Q: The target is an HxlR family transcriptional regulator from Sporomusa ovata.

Target sequence: MEITKCPIEITLSLISGKWTILIIRELLEAGKRFGELHKSIRPISAKILTQQLREMETNGLIERKVFSEIPPRVEYSLTPLGKSLLPIMVAMRNWGLNATSKHKTKCHYCKQCEPV

Starting minibinder: SEEERIAAEVERLSKELSALYYQILAAIKNDAPLDEVKALFQEADAILEKLDKLGGAPEYVYNQFLVALSKLEEYEKKENGGGKAPYVEAWYQ

This is the structural model for those sequences.
């Protein structure tokens, strides 16, 4: 693959959707089933969640695992590539918190994004 | 209570939707015309949208949905000579 644009644009193309970052955040600690993601990322519809998961799988950020034949169970988890986005997400969160307020507000959305 | 009414409606729609997903899989297994399978999926999709408005479906419904969608995509590609699944691609739009 030849790089024909700024690498930052490549990163943005992979994570620019509102739902993409939220899905990654939900998968940081463990794989999750579709219904678990749907419930955690309201008000996303089942159709939009399906589209986002398909795109993220195609882009190599997540993998889809199918367990057991009786009834089949499907889980989604981050690939190593998907997990490697964490330092970027932390930087983006910290920038957002500092840029939008003189008085820092503690983030309550995800413990994985909190500064050490 | 309103919570009990919503839960009962979710259960009712989930059973109806599950039956439709099984019908889709059976139709594919029996080589039904592609248009027949698409019509069943469109009917199922309408119920899935109702469940979204009620706060979502039980996990078993989502498992059946994902299997049915995957099988429909395979079937459409097969019926089109192994190349494209234009209905499924348009469904995502």
């Amino acid at each position: 693959m030849e790089i024909t644009k700024c690498p930052i644009e490549i990163t943005l193309s992979l994570i620019s959707g509102k739902w993409t970052i939220l899905i990654i955040r939900e998968l940081l600690e463990a794989g999750k089933r579709f219904g678990e993601l749907h419930k955690s990322i309201r008000p996303i519809s089942a159709k939009i969640l399906t589209q986002q998961l398909r795109e993220m799988e195609t882009n190599g950020l997540i993998e889809r695992k199918v367990f057991s034949e009786i009834p089949p169970r499907v889980e989604y988890s981050l690939t190593p590539l998907g997990k490697s986005l964490l330092p970027i997400m932390v930087a983006m969160r910290n920038w957002g918190l500092n840029a939008t307020s003189k008085h820092k507000t503690k983030c309550h959305y995800c413990k994985q994004c909190e500064p050490v | 209570s309103e919570e009990e009414r919503i839960a009962a409606e979710v259960e009712r729609l989930s059973k109806e939707l599950s039956a439709l997903y099984y019908q889709i899989l059976a139709a594919i297994k029996n080589d039904a015309p592609l248009d027949e399978v698409k019509a069943l999926f469109q009917e199922a999709d309408a119920i899935l949208e109702k469940l979204d408005k009620l706060g979502g479906a039980p996990e078993y419904v989502y498992n059946q949905f994902l299997v049915a969608l995957s099988k429909l995509e395979e079937y459409e590609k097969k019926e089109n000579g192994g190349g494209k699944a234009p209905y499924v691609e348009a469904w995502y739009q």

A: Every structure and binding outcome here is a model's prediction, not a measurement.

Q: What comes of the binder substitutions Asp52→Trp + Glu59→Asp + Leu69→Ser + Tyr92→Gln? On the target, Asp52 hydrogen-bonds to His38 and the Ala46 backbone, Glu59 meets Arg33, Phe34 and Gly35, Leu69 grazes Thr50, and Tyr92 lies against Thr50, Gln51 and Arg54.

A: Predicted affinity is far lower, and no reliable binding arrangement emerges. Several contacts change together, so no single substitution can be blamed.

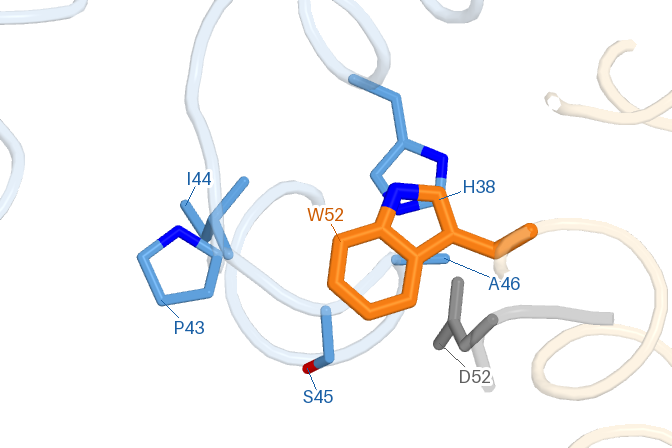
Asp52→Trp near target His38, Ser45 and Ala46, with the old side chain gray, the new one orange and target residues blue. Throughout, dashed lines are the polar contacts of just the one model drawn; a bond that most other predictions lack is treated as absent in the text.

Q: How about Tyr62→Phe? This helix 3 tyrosine rests on target Phe34, Gly35 and His38, and hydrogen-bonds to the histidine.

A: The mutant ranks lower. Phe62 touches target Phe34 and Ala46, but neither it nor binder Asp52 bonds to His38. The hydroxyl may help organize this patch in the starting design.

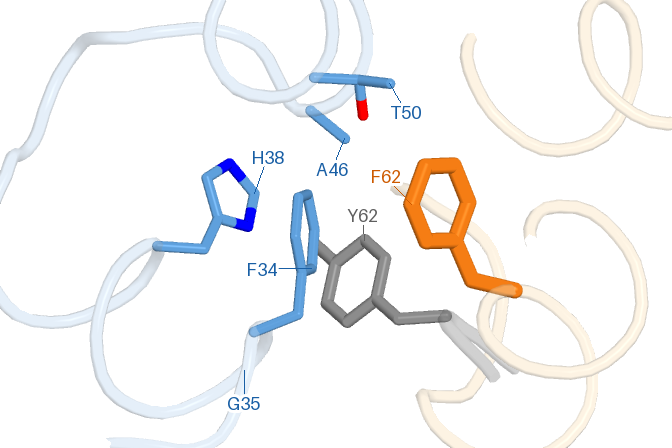
Tyr62→Phe beside target Phe34, Gly35 and His38.

Q: And Asp45→Ser + Glu49→Phe + Glu73→Lys + Tyr92→Trp? Asp45 and Glu73 form salt bridges with target Lys47 and Arg54 respectively, Glu49 has no lasting contact, and Tyr92 hydrogen-bonds to Arg54.

A: The modelled interface deteriorates sharply, leaving the binder's placement uncertain. Removing acids from a positively charged surface could contribute, though nothing isolates that effect.

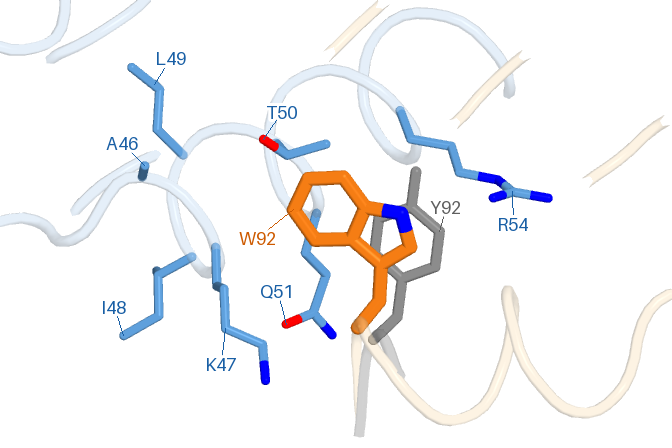
Tyr92→Trp, overlaid on the earlier design's pose, near target Lys47, Thr50, Gln51 and Arg54.

Q: Leu69 in helix 3 only brushes target Thr50. What does Leu69→Ala do?

A: The predicted effect is negative. Ala69 makes no stable contact, binder Phe65 leaves Thr50, and binder Tyr92 loses its hydrogen bond to target Arg54. The leucine may support its neighbours.

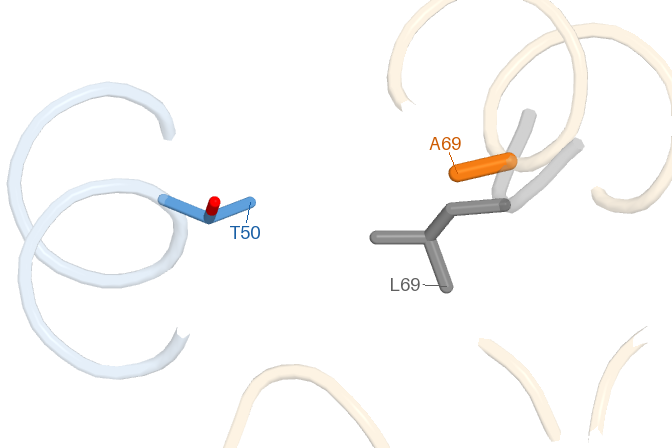
Leu69→Ala near target Thr50.

Q: What about Trp91→Ile, where the helix 4 tryptophan leans on target Lys47?

A: The modelled interaction gets weaker. Ile91 still touches Lys47, although binder Phe65 slips off target Thr50. Apparently, hydrophobic contact alone does not replace what tryptophan provides.

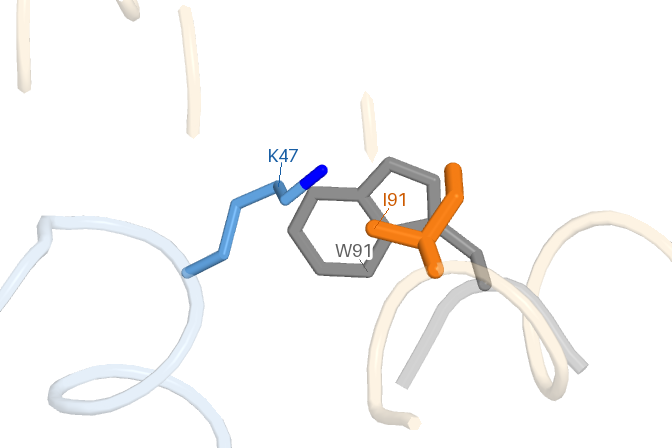
Trp91→Ile against target Lys47.

Q: How does Asp45→Thr + Glu59→Val + Phe65→Ile + Tyr92→Leu fare? The old residues meet target Lys47, the Arg33 to Gly35 stretch, Thr50, and the Thr50, Gln51 and Arg54 patch, respectively.

A: It ranks far lower, without a dependable pose. Charges and aromatic rings disappear together, so their contributions cannot be separated.

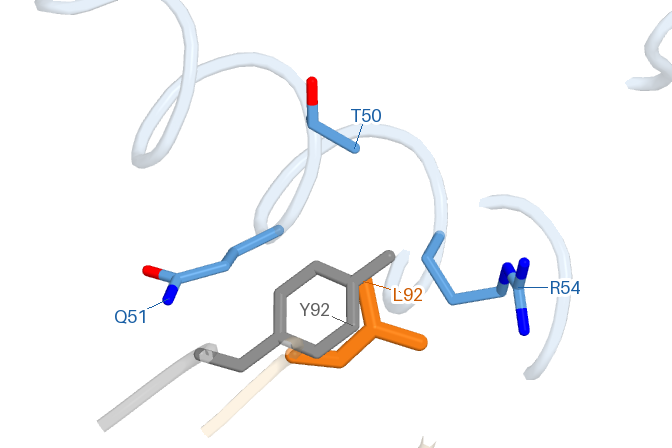
Tyr92→Leu near target Thr50, Gln51 and Arg54.

Q: Ser18 in helix 1 has no lasting contact with the target. What happens with Ser18→Glu?

A: Predicted affinity is higher, and this mutant becomes the parent. Glu18 makes no stable contact either, but binder Tyr21, Asp52 and Tyr60 gain packing against target Pro72, Ala46 and Pro71, respectively, while Phe65 leaves target Thr50. The effect seems indirect, and the contacts do not reveal its cause.

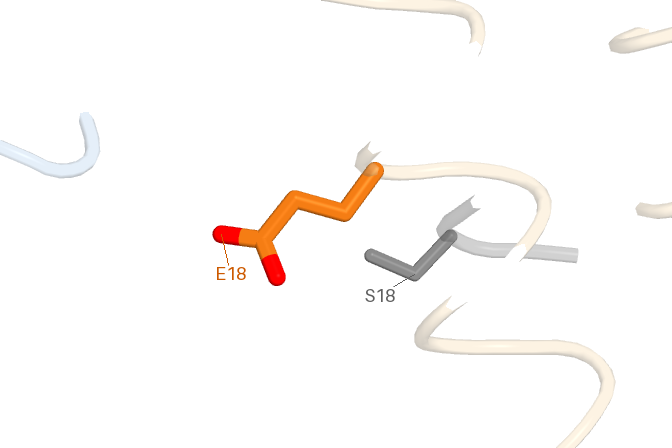
Ser18→Glu, with no target residue close enough to draw.

Q: What follows from Tyr92→Arg? The tyrosine covers target Thr50, Gln51 and Arg54, hydrogen-bonding to the arginine.

A: The predicted effect is strongly negative. Arg92 makes a backbone hydrogen bond with Gln51 and touches Arg54, but puts positive charge beside it, as binder Lys77 now does too. Repulsion and the loss of the ring probably both count.

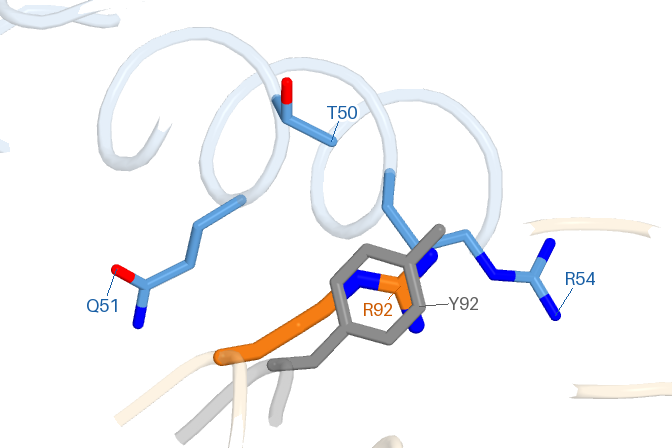
Tyr92→Arg beside target Thr50, Gln51 and Arg54.

Q: And Glu73→Ala, at the helix 3 residue that forms a salt bridge with target Arg54?

A: The modelled interface deteriorates. Ala73 has no lasting contact, and binder Tyr92 also loses its hydrogen bond to Arg54. The acid plausibly both balances the arginine and positions it.

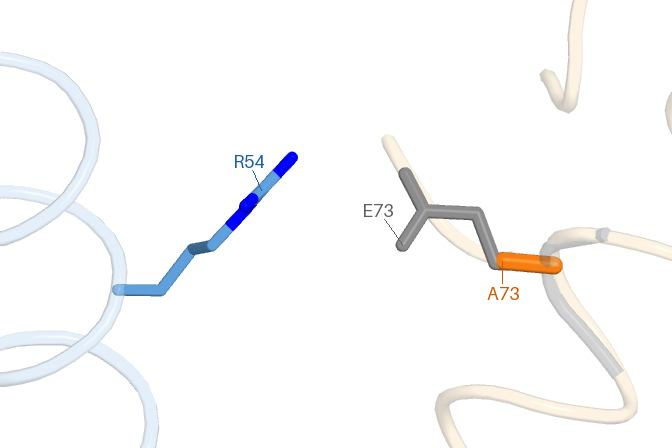
Glu73→Ala near target Arg54.

Q: Glu59 in helix 3 lies against target Arg33 and hydrogen-bonds to the backbone of Phe34 and Gly35. What does Glu59→Ala give?

A: The modelled interaction gets much weaker. Ala59 loses these contacts, and binder Tyr62 shifts from target Gly35 toward Ala46. A methyl group is probably too short and nonpolar to engage this patch.

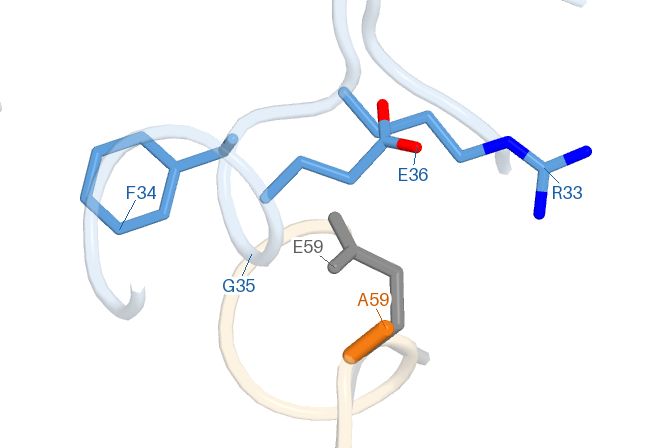
Glu59→Ala near target Arg33, Phe34, Gly35 and Glu36.

Q: How about Tyr62→Val? In the parent, the tyrosine contacts target Phe34 and Gly35 and hydrogen-bonds to His38.

A: It ranks lower. Val62 reaches only Phe34, and binder Asp52 loses its bond to His38. A new salt bridge between binder Glu49 and target Lys47 does not compensate. Valine likely fills too little of the ring's space.

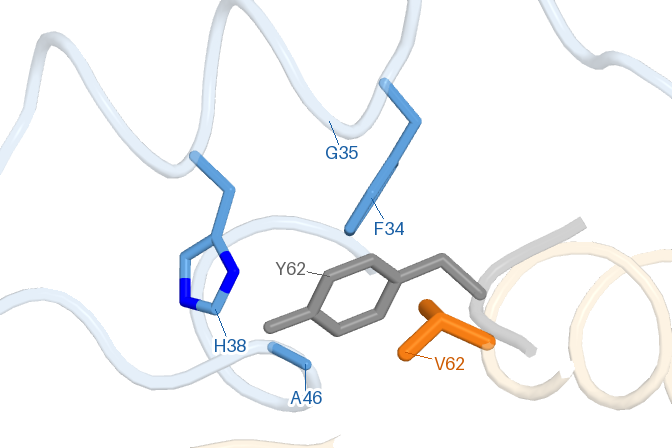
Tyr62→Val beside target Phe34, Gly35 and His38.

Q: What about Tyr62→Phe + Asn63→Asp + Gln64→Met + Glu79→Lys, all in helix 3? On the target, Tyr62 meets Phe34, Gly35 and His38, Asn63 runs along Pro72 to Val74 with hydrogen bonds to their backbone, and Gln64 touches Pro71 and Pro72. Glu79 has no stable contact.

A: The modelled interface improves, making this the new parent. Phe62 covers Phe34, Gly35 and His38, Met64 lies on both prolines, and Lys79 stays clear. Asp63 keeps the bond to Val74 and forms a salt bridge with target Arg33, as binder Glu59 now does. That charge pairing may help, but no substitution can take individual credit, and Tyr62→Phe alone ranks lower in the starting design.

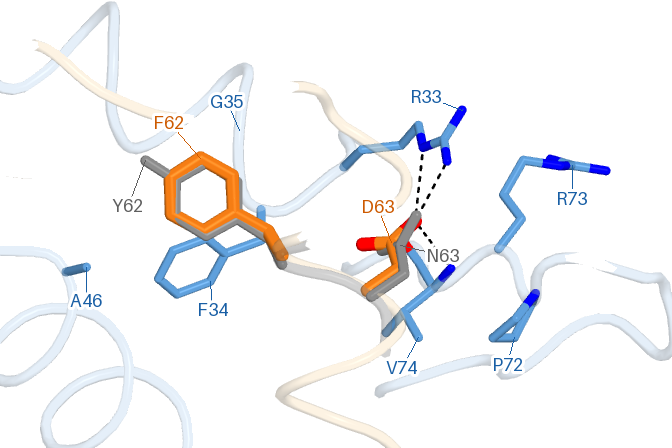
Asn63→Asp and Tyr62→Phe near target Arg33, Phe34, Gly35 and Val74.

Q: Val67 in helix 3 sits against target Pro72. How does Val67→Ser do?

A: Predicted affinity is lower. Ser67 only skims Pro72, and binder Tyr21 and Tyr60 lose touch with target Pro72 and Pro71. A small polar side chain probably suits this proline-rich loop less than a hydrophobic one.

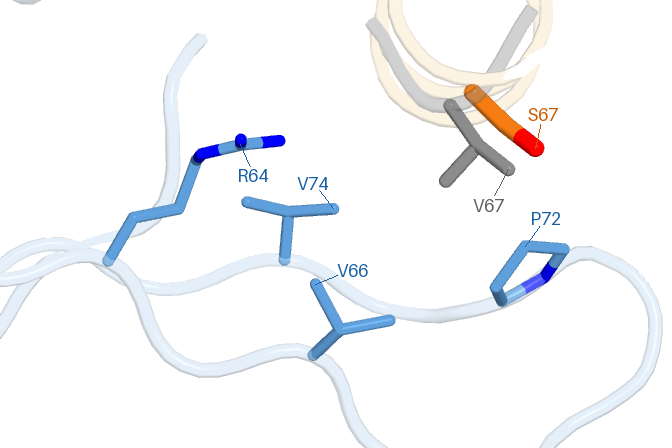
Val67→Ser near target Val66, Pro72 and Val74.

Q: And Trp91→Glu? The tryptophan now rests on target Lys47 and Thr50, with a backbone hydrogen bond to Gln51.

A: Predicted affinity is about the same, and the parent stays. Glu91 keeps the backbone bond and forms a salt bridge with Lys47. Charge pairing may offset the lost ring, something isoleucine cannot offer.

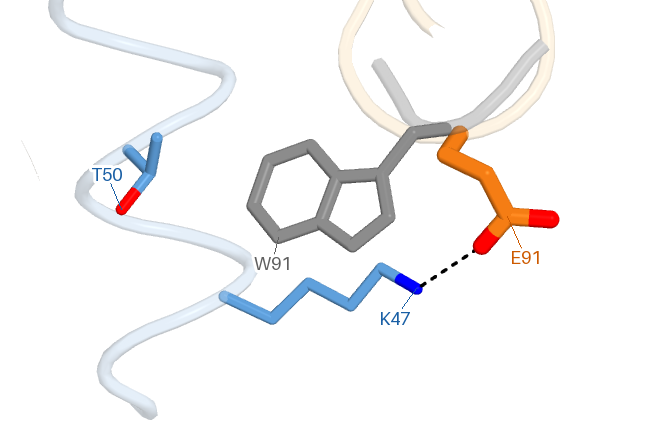
Trp91→Glu beside target Lys47 and Thr50.

Q: What comes of Asp52→Tyr + Tyr60→Asp + Asp63→Arg + Ser70→Trp? On the target, Asp52 bonds to His38 and Ala46, Tyr60 touches Pro71, Asp63 pairs with Arg33, and Ser70 hydrogen-bonds to Arg64.

A: The mutant ranks far lower, and the model cannot place it reliably. Arg63 could repel target Arg33, and the new rings could crowd the interface, but neither explanation is tested alone.

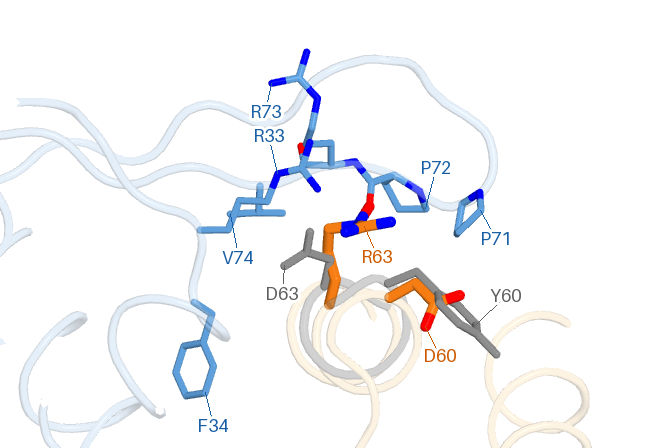
Asp63→Arg and Tyr60→Asp near target Arg33, Pro71, Pro72 and Val74.

Q: What does Glu59→Asp do alone? The glutamate now has a salt bridge with target Arg33 and hydrogen bonds to the backbone of Gly35 and Glu36.

A: The predicted effect is roughly neutral, so the parent is kept. Asp59 retains only packing against Arg33. The lost bonds cost surprisingly little, perhaps because binder Asp63 also pairs with that arginine.

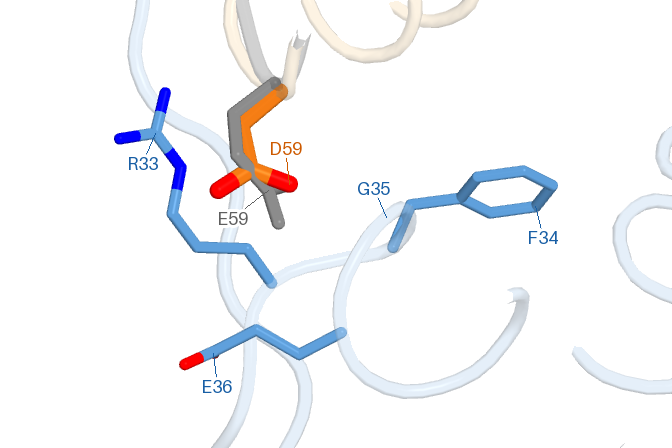
Glu59→Asp near target Arg33, Gly35 and Glu36.

Q: Phe62 spans target Phe34, Gly35 and His38. How does Phe62→Ile fare?

A: The modelled interaction gets much weaker. Ile62 touches only Phe34, and binder Asp52 loses its bond to target His38 and its packing on Ser45 and Ala46. As with valine, a branched side chain seems a poor replacement for a flat ring.

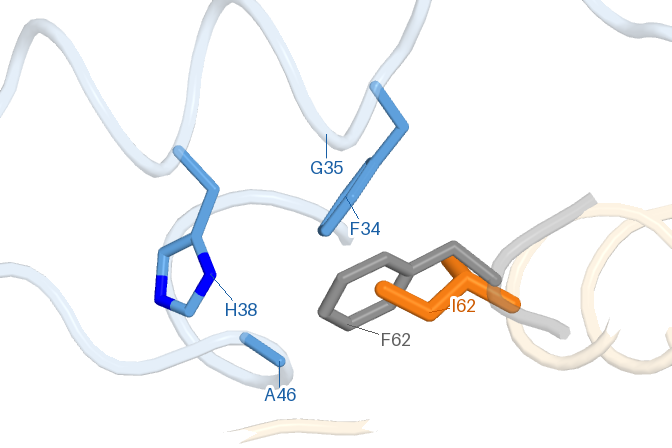
Phe62→Ile beside target Phe34, Gly35 and His38.

Q: Which design is best overall?

A: The one carrying Ser18→Glu + Tyr62→Phe + Asn63→Asp + Gln64→Met + Glu79→Lys. It ranks far higher than the start, and its interface is predicted with confidence.

Final sequence: SEEERIAAEVERLSKELEALYYQILAAIKNDAPLDEVKALFQEADAILEKLDKLGGAPEYVFDMFLVALSKLEEYEKKKNGGGKAPYVEAWYQ

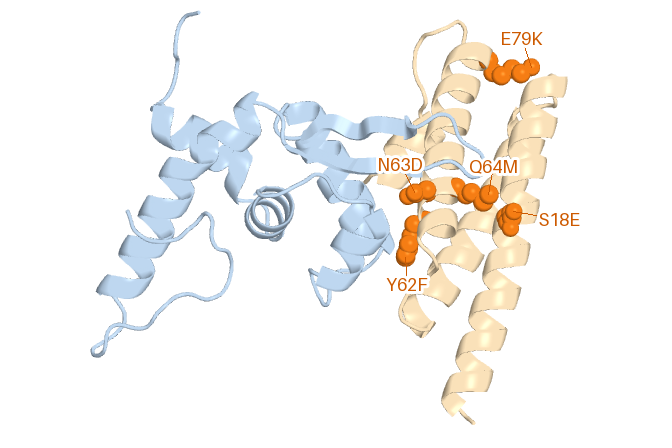
The final complex, with the target pale blue, the binder pale orange and side chains that differ from the start as orange spheres.

Q: What does this target want from a binder?

A: The predictions favor acids facing its arginines: Glu or Asp at binder position 59 by target Arg33, and Glu73 by target Arg54. Binder Asp63 also pairs with Arg33, though it is never tested alone. They favor aromatic rings at position 62, over target Phe34, Gly35 and His38, and at position 92, over Thr50, Gln51 and Arg54.

Hydrophobic Val67 suits the target's Pro71 and Pro72 loop, which binder Tyr21, Tyr60 and Met64 also cover. Position 91 accepts Trp or Glu beside target Lys47. Binder Asp52 and Ser70 supply hydrogen bonds to target His38 and Arg64, with their individual importance untested. Away from direct contact, Glu18 is preferred to serine.

The predictions disfavor positive charge beside target Arg54, valine or isoleucine at binder position 62, isoleucine at 91, serine at 67, and trimming 59, 69 or 73 to alanine.